This talk is about a binder for an AAA+ ATPase domain-containing protein from Rhodobacterales.

Target sequence: MTTTNDEIRKTIQYLRSTYLVTPSYQKLETHFHSLLEQRRADMADGIMNNARGIVVVGQSGSGKTTAIRELIRKNKSLLKTDTMQDHCEFFGLQVPSPATMKFVGAATLRALGYPYSGDKQGPAIWDQVKVQLKLRQTCFLHLDEAQDLARYQTDKERQSVVNTLKSVMENSYWPTGLILSGMPDLKKIVNQDPQLSRRLYPVEIGRLHAIRDVTPVLGTIQQYAKRAKVETQSSVRNEVFAQRLMHAAGYEFGLMAEITVQAFAKALLSEGFDAKLGIRHFADVYYDRSSAIDALNPFIAEDFARIDTRKIFEFDGADK

Starting binder, a 64-residue minibinder: MSFFDDDDFVELDLDDPEFQKEYKEYVEAYEKASPEEKAELMRAFRRKYMPAPYYYVTFSGAFR

A model of the two together, with the target as the first chain:
């Protein structure tokens, strides 16, 4: 009993930590490998070419942050350095909202272990960041939610942000590759300057497509079922179900996966490993997340495609 | 052994109160130290908080 409950909780955690590879992830990984290999080849030949980088964009719920964290987790053996020299080949920072380049620069110095007392002006901060990036042998700097560096800035201040990002990659002393990730408005920031945009390989985490992605979505459910050791009912093994699930997730892969894991968790917590995952578990998860009545639940309503899943306070309950 | 939340990452929360306290002490000690002592203070601080060749930085208390 208690041991079985512990195993259920461990299984749920295993599902939550599972990353399922996508075509967008594969493109990201290909670019990363190419950039790292080029940098290592240049350094072996004594060449300090300007760096290139990657820009990853996706809507809320797309899984962009998770994809980059998985990239580094799976490739950590390629980032090894001699720890006696305090090298750090990869460094990621989540940009807070709101932020300025001055704030982010100061935070970067602290995170690189530089004893910053607050005595520097904005340009001097980023000059010191570049020094510390060389001393730590940093090949890639990841800025997550990078649109927030420019979101509340004047046009002049936004150009200053772009100029600083370029200078990190175009530093002849030690060029550092950038991985920028964020919401789609990051595209406008990157496209503002042709020198910046030409150095960044784009990866777009697009929306799911209701016809094209039926098979991948059903496959995702079966991959989670194997890991959970839980059987599925026919109600979650058909094309219409995949379309209901995609619609419930606003066609975002990350949210689709999250809803699916939550459905397995609900089944495991209420019924144990003898559970058979069905559409009702998904309907219950959707209710838990949205408080939607049955007529507005994509897993219950007959004409689910007409439900606007972005609205949380649309109420039809008077006609039950 | 070290195994906590994230098997494969070291995460550094710049808003963690313990980090903020120790960072402030580190900066103060560094300012008072001789040139020879400064290198060791920096190395010791980095080994404690930045021991892996890769990590992530977060702001749990940052304005939102």

The structures here are computed models, and "better" or "worse" means a predicted interface score, not a measured affinity.

## Mutant 1: Val57→Asn

Checked in silico, Val57→Asn looked like a downgrade from the starting design, which therefore remained the current lead. Residue 57 sits in the binder's second strand. As valine, it paired backbone to backbone with the target's Gly92 and Gln94, and its side chain packed against Leu93 and Ala111. As asparagine, it lost all of that and only grazed Arg69. The whole pose moved too, with neighboring Tyr54 and Tyr55 trading some contacts for others. A likely reason is that a polar amide is a poor substitute for valine against leucine and alanine.

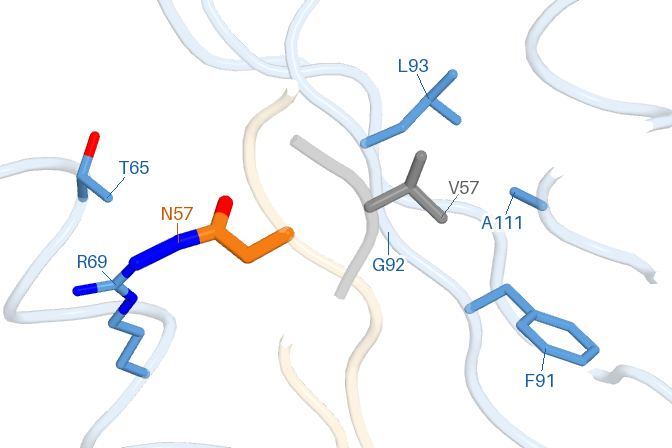
Close-up of Val57→Asn, with the old side chain in gray, the new one in orange and target residues, including Phe91, Gly92, Leu93 and Ala111, in blue. Throughout, dashed lines are the polar contacts of just the one model drawn; only those that persist from model to model count as bonds in the text.

## Mutant 2: Val57→Asp

The Val57→Asp variant showed strongly reduced predicted binding, so the starting design stayed the current lead. This was the same strand position, now with a negative charge. The aspartate kept no lasting contact with the target: the strand pairing with Gly92 and Gln94 was gone, and so was the packing on Leu93 and Ala111. The pose shifted again, and the binder's Met50, Tyr55 and Tyr56 each lost a contact as well. Presumably a charged side chain fits this greasy spot even less well than a neutral polar one.

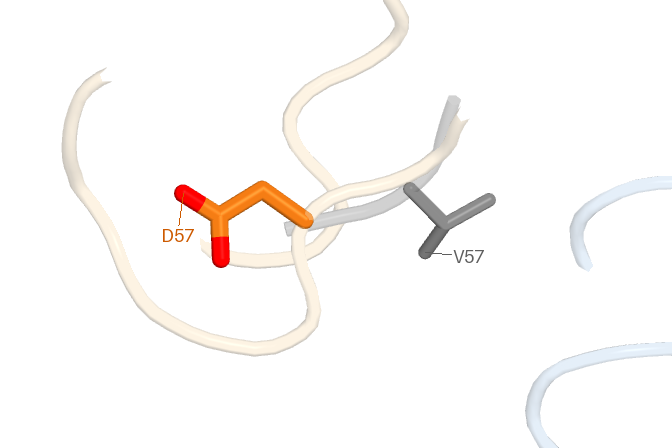
Close-up of Val57→Asp, with the old binder laid onto the new pose and no target residue near enough to be drawn.

## Mutant 3: Met50→Thr with Tyr55→Ile

The predicted interface score for Met50→Thr plus Tyr55→Ile was likely better than that of the starting design, and this double mutant became the current lead. Met50, in a loop, had packed on the target's Ala111 and Gly113. Thr50 kept Ala111 and added hydrogen bonds to Arg136 from both its backbone and its side chain. Tyr55, in the second strand, had packed on Cys88 and Phe91, paired with Gly92 and bonded to the backbone of Ala111. Ile55 gave up that last bond, kept the packing, and paired with both Phe90 and Gly92. My inference is that a small polar residue suits the edge near Arg136, while a greasy one suits Cys88 and Phe91. The two mutations came together, so neither can claim the gain alone.

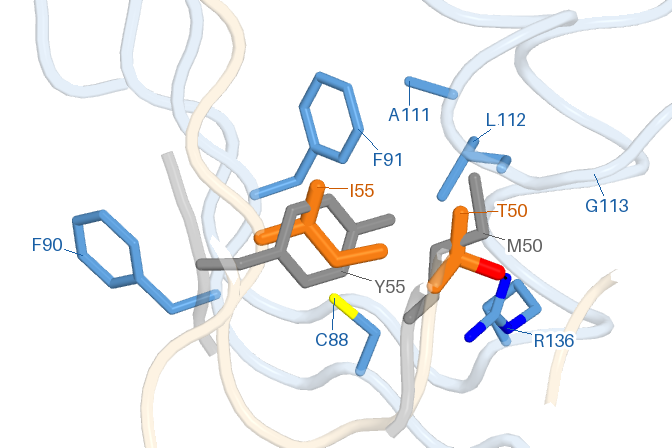
Close-up of Met50→Thr and Tyr55→Ile, with the target's Cys88, Phe91, Ala111, Gly113 and Arg136 among the residues drawn.

## Mutant 4: Pro51→Asn

Scoring of Pro51→Asn placed it above the current lead, again as a prediction, so it was carried forward on top of Thr50 and Ile55. Residue 51 is in the loop just before the second strand. The proline had made no lasting contact with the target, and the asparagine came only lightly near Asp86 and Arg136. Nearby, the binder's Tyr56 regained its packing on Arg69. A polar side chain is at least compatible with those charged neighbors, but contacts this thin don't really explain the improvement.

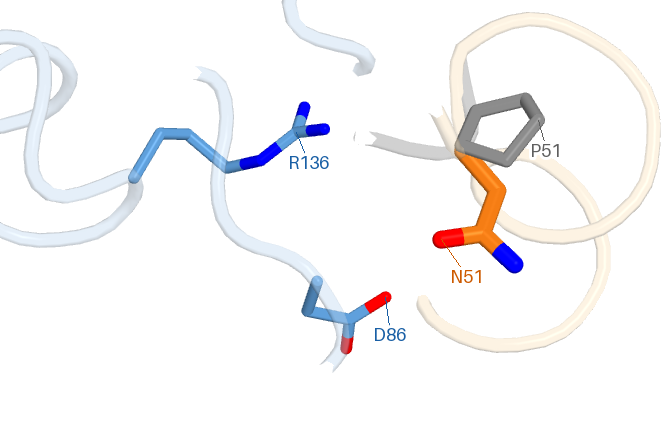
Close-up of Pro51→Asn, with the target's Asp86 and Arg136 drawn.

## Mutant 5: Phe3→Trp with Thr50→Asp

When introduced into the current lead, Phe3→Trp plus Thr50→Asp was predicted to impair binding, and the pair was dropped. Phe3, in the N-terminal loop, had packed on the target's Ser17 and Arg73; Trp3 moved to Arg69 instead. Asp50 looked attractive on paper: it formed a salt bridge with Arg136, kept the backbone bond to it, and reached the backbone of Gly113. It did lose the packing on Ala111. So a new salt bridge was not enough to rescue the pair, and we can't tell which mutation did the harm.

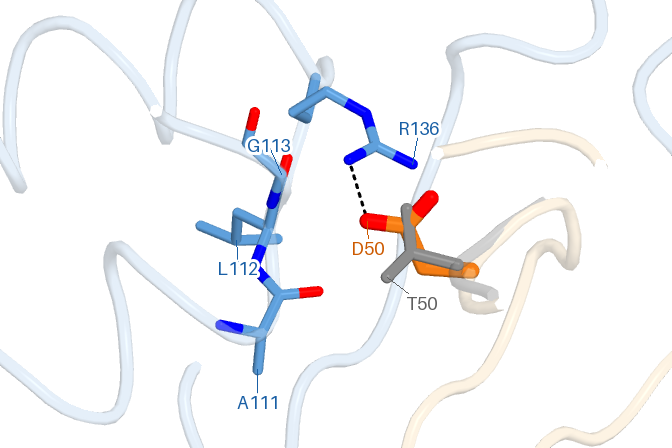
Close-up of the Thr50→Asp half of this mutant, with the target's Ala111, Gly113 and Arg136 among the residues drawn.

## Mutant 6: Phe45→Trp with Ala62→Val

Checked in silico, Phe45→Trp plus Ala62→Val looked like a wash, and the current lead was kept. Residue 45, on the second helix, packed on the target's Gly113 as either phenylalanine or tryptophan. One aromatic replaced another, which probably explains the small effect. Ala62, near the C-terminus, had only brushed Pro96 and Ser97, and Val62 held neither. Thr50 also lost its packing on Ala111, at no visible cost to the prediction.

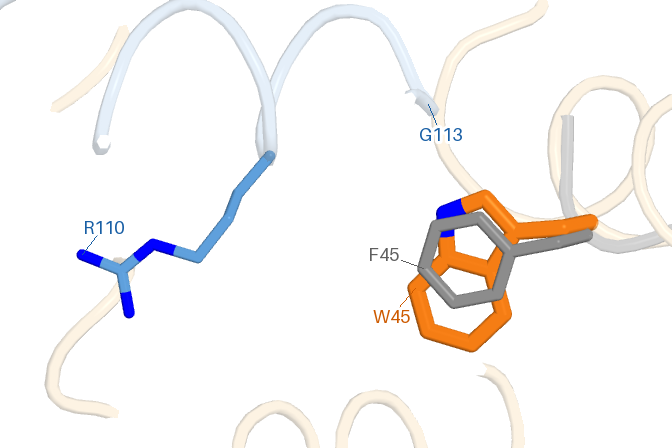
Close-up of the Phe45→Trp half of this mutant, with the target's Arg110 and Gly113 drawn.

## Mutant 7: Tyr56→Glu

The Tyr56→Glu variant showed essentially unchanged predicted binding, so the current lead stood. In the second strand, Tyr56 had packed on the target's Arg69, Gly92 and Gln94 and hydrogen-bonded to Asp144. Glu56 exchanged those for a salt bridge with Arg69 and a hydrogen bond to Gln94. The likely reading is compensation: opposite charges met at Arg69 while the aromatic packing was lost.

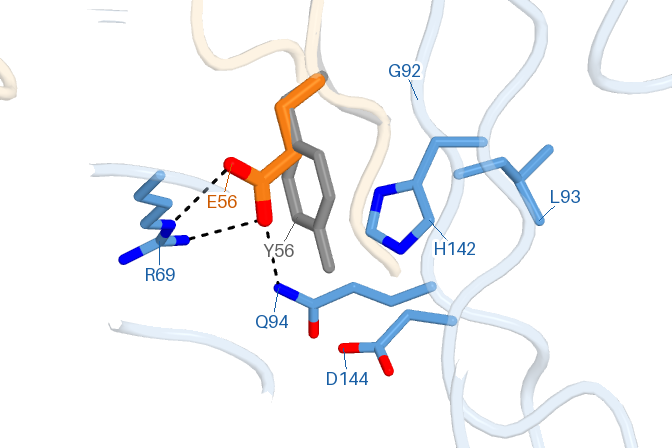
Close-up of Tyr56→Glu, with the target's Arg69, Gly92, Gln94 and Asp144 among the residues drawn.

## Mutant 8: Arg46→Met with Phe59→Gln

The predicted interface score for Arg46→Met plus Phe59→Gln was likely worse than that of the current lead, which was retained. Arg46, on the second helix, had bonded to the backbone of Leu112 and to Gln132, despite lying close to the like-charged Arg136. Met46 lost both bonds and packed on Asp86 and Arg136. Phe59, in the loop after the second strand, had packed on Leu93, Pro96, Phe103 and Ala107; Gln59 kept only Phe103. Lost hydrogen bonds and lost greasy packing both plausibly hurt, but the pair doesn't separate them.

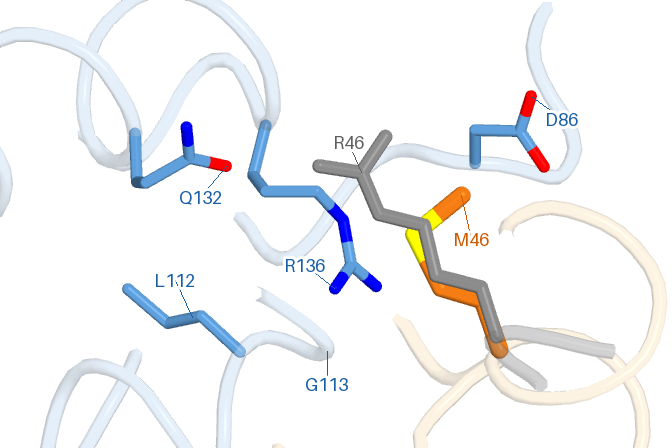
Close-up of the Arg46→Met half of this mutant, with the target's Asp86, Leu112, Gln132 and Arg136 among the residues drawn.

## Mutant 9: Phe3→Tyr with Glu11→Asp

Scoring of Phe3→Tyr plus Glu11→Asp placed it level with the current lead, by prediction, and nothing changed hands. Tyr3 let go of Ser17 and Arg73 without finding a new partner. In the first strand, Asp11 kept the salt bridge to the target's Arg69, as one might expect when one acid replaces another. Elsewhere Phe9 gained packing on Arg69, while Asp6 lost its salt bridge to Lys76.

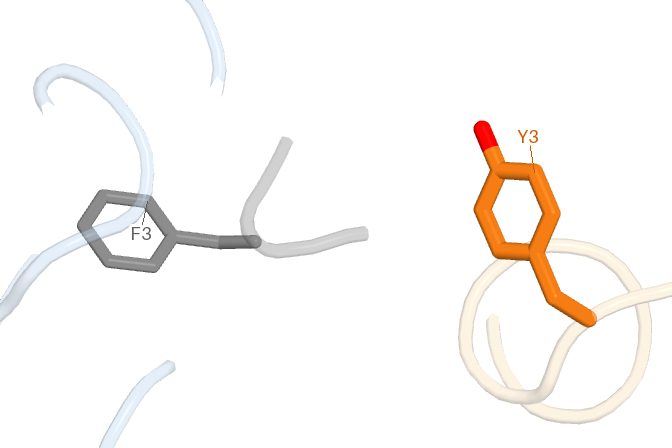
Close-up of the Phe3→Tyr half of this mutant, with the old binder laid onto the new pose and no target residue near enough to be drawn.

## Mutant 10: Asp8→Gly

When introduced into the current lead, Asp8→Gly was predicted to have no real effect on binding, and the lead stayed put. Asp8, in the N-terminal loop, had made a salt bridge with the target's Lys80, and glycine has no side chain to replace it. Among the neighbors, Asp7 picked up Lys76 as Asp6 let it go. This acidic stretch may therefore be partly redundant.

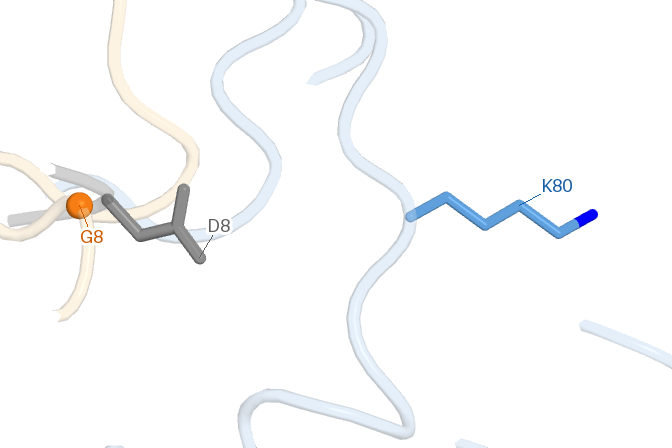
Close-up of Asp8→Gly, with the target's Lys80 drawn.

## Mutant 11: Ala62→Ser

Checked in silico, Ala62→Ser looked like another wash, so the current lead remained. The alanine had only skimmed Pro96 and Ser97, and the serine made no stable contact. With so little there to begin with, a small effect is unsurprising.

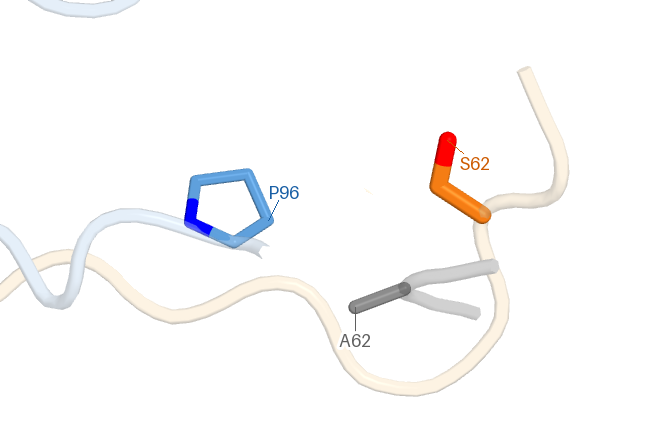
Close-up of Ala62→Ser, with the target's Pro96 drawn.

## Mutant 12: Pro53→Tyr

The Pro53→Tyr variant showed about the same predicted binding, and the current lead was kept. Residue 53, in the loop leading into the second strand, paired through its backbone with the target's Glu89 and Phe90 before and after. The tyrosine added a good deal: packing on Ile72, Lys76, Leu79, Lys80 and Glu89, plus a side-chain bond to the backbone of Ile72. Why so many new contacts bought no predicted gain, the model doesn't show.

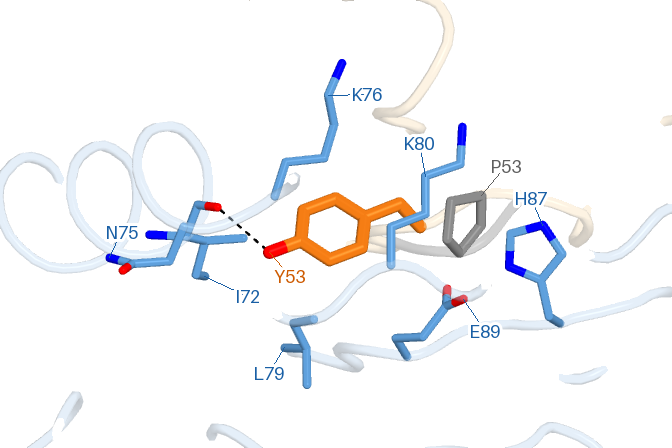
Close-up of Pro53→Tyr, with the target's Ile72, Lys76, Leu79, Lys80 and Glu89 among the residues drawn.

## Mutant 13: Lys21→Arg

The predicted interface score for Lys21→Arg was likely equal to that of the current lead, which was unchanged. This first-helix residue had no lasting target contact in either form, and its positive charge was preserved.

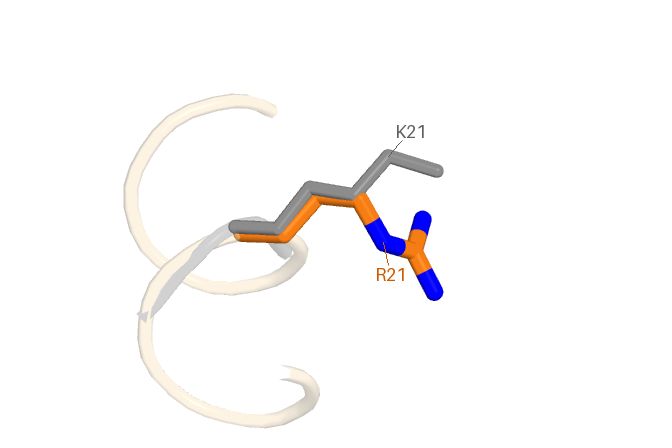
Close-up of Lys21→Arg, with no target residue near enough to be drawn.

## Mutant 14: Ser2→Thr

Scoring of Ser2→Thr placed it level with the current lead, again by prediction, and the lead carried on. Near the N-terminus, one small hydroxyl residue replaced another, and neither held on to the target.

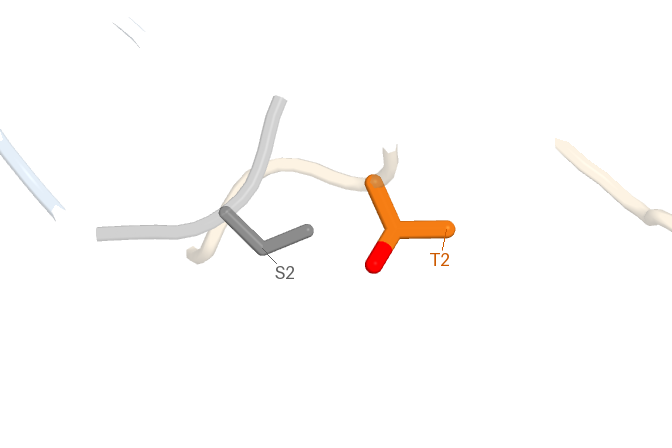
Close-up of Ser2→Thr, with the old binder laid onto the new pose and no target residue near enough to be drawn.

## Mutant 15: Glu11→Asp with Pro53→Ala

When introduced into the current lead, Glu11→Asp plus Pro53→Ala was predicted to leave binding about where it was, so the lead was retained. Asp11 again held the salt bridge to Arg69, and Ala53 preserved the backbone pairing with Glu89 and Phe90. The main contacts at both positions survived, which fits the flat result.

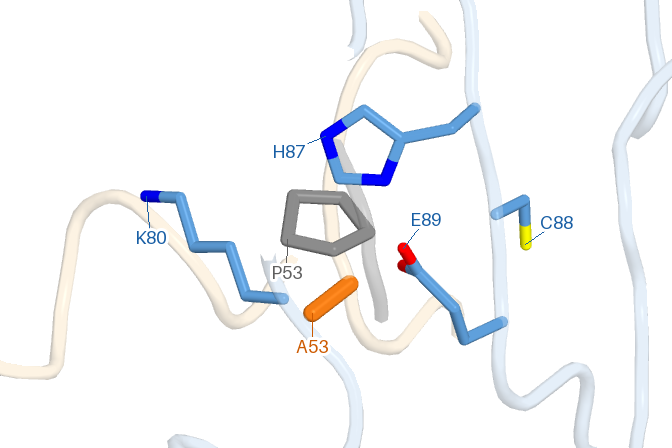
Close-up of the Pro53→Ala half of this mutant, with the target's Lys80, His87, Cys88 and Glu89 drawn.

## Mutant 16: Leu12→Pro with Ala52→Leu

Checked in silico, Leu12→Pro plus Ala52→Leu looked like a severe downgrade, and the current lead was kept. Leu12, in the first strand, had packed on the target's Ala111, which Pro12 scarcely reached. Residue 52 brushed His87 and Cys88 in both forms. Proline often disrupts strands, so it is the likelier culprit, though the pair leaves that unproven.

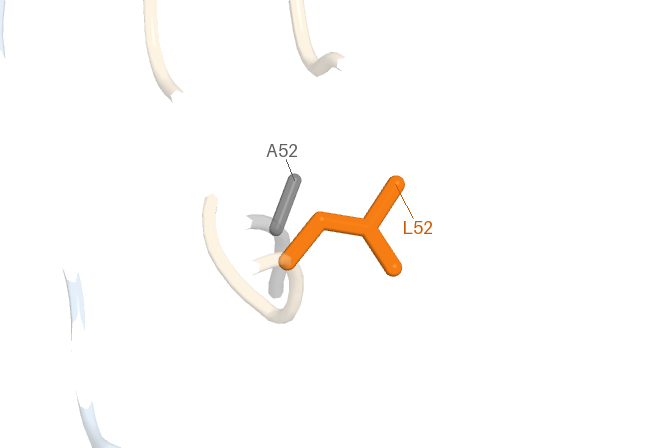
Close-up of the Ala52→Leu half of this mutant, with no target residue near enough to be drawn.

## Where the lead ended up

The best design overall was the starting binder carrying Met50→Thr, Tyr55→Ile and Pro51→Asn, predicted to be far better than the start.

Final sequence: MSFFDDDDFVELDLDDPEFQKEYKEYVEAYEKASPEEKAELMRAFRRKYTNAPYIYVTFSGAFR

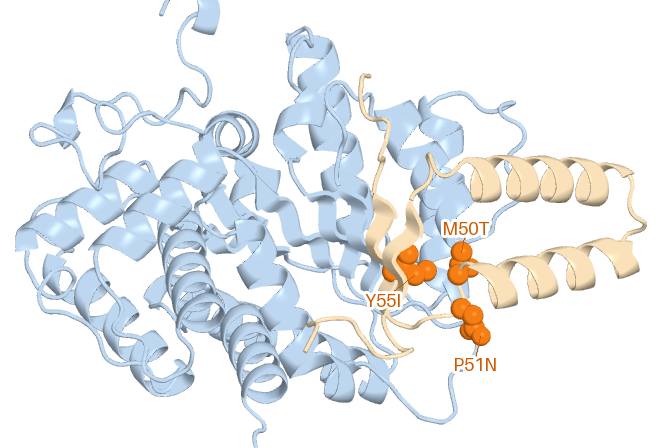
The whole final complex, with the target in pale blue, the binder in pale orange and the side chains that differ from the start as orange spheres.

## What this target wants from a binder

The predictions favor a greasy second strand. Position 57 is the clearest case: valine beat both asparagine and aspartate, each tested alone, so polar or charged residues are best avoided there. Isoleucine at 55 and threonine at 50 arrived together in a better design, so they are best kept as a pair; aspartate at 50 appeared only in a losing pair. Asparagine at 51 helped by itself, for reasons the contacts leave open.

Leu12, Arg46 and Phe59 look worth keeping, with more doubt, because each was tested only in a losing pair. The contacts suggest a greasy residue at 12 facing Ala111, an aromatic at 59 facing Leu93 and Phe103, and a hydrogen-bonding side chain at 46.

An acid at 11 keeps the salt bridge to Arg69, whether glutamate or aspartate. Position 56 accepted tyrosine or glutamate, and position 53 tolerated proline, tyrosine and, in a pair, alanine. Positions 2, 8, 21 and 62 seem forgiving of the changes tried. In the model, the first helix's Tyr23, Tyr26, Val27 and Tyr30 cover the target's loop around Tyr114 to Ser117, but none was mutated, so their importance is still a guess.

The broader lesson is that extra contacts, even a new salt bridge, did not guarantee a better prediction.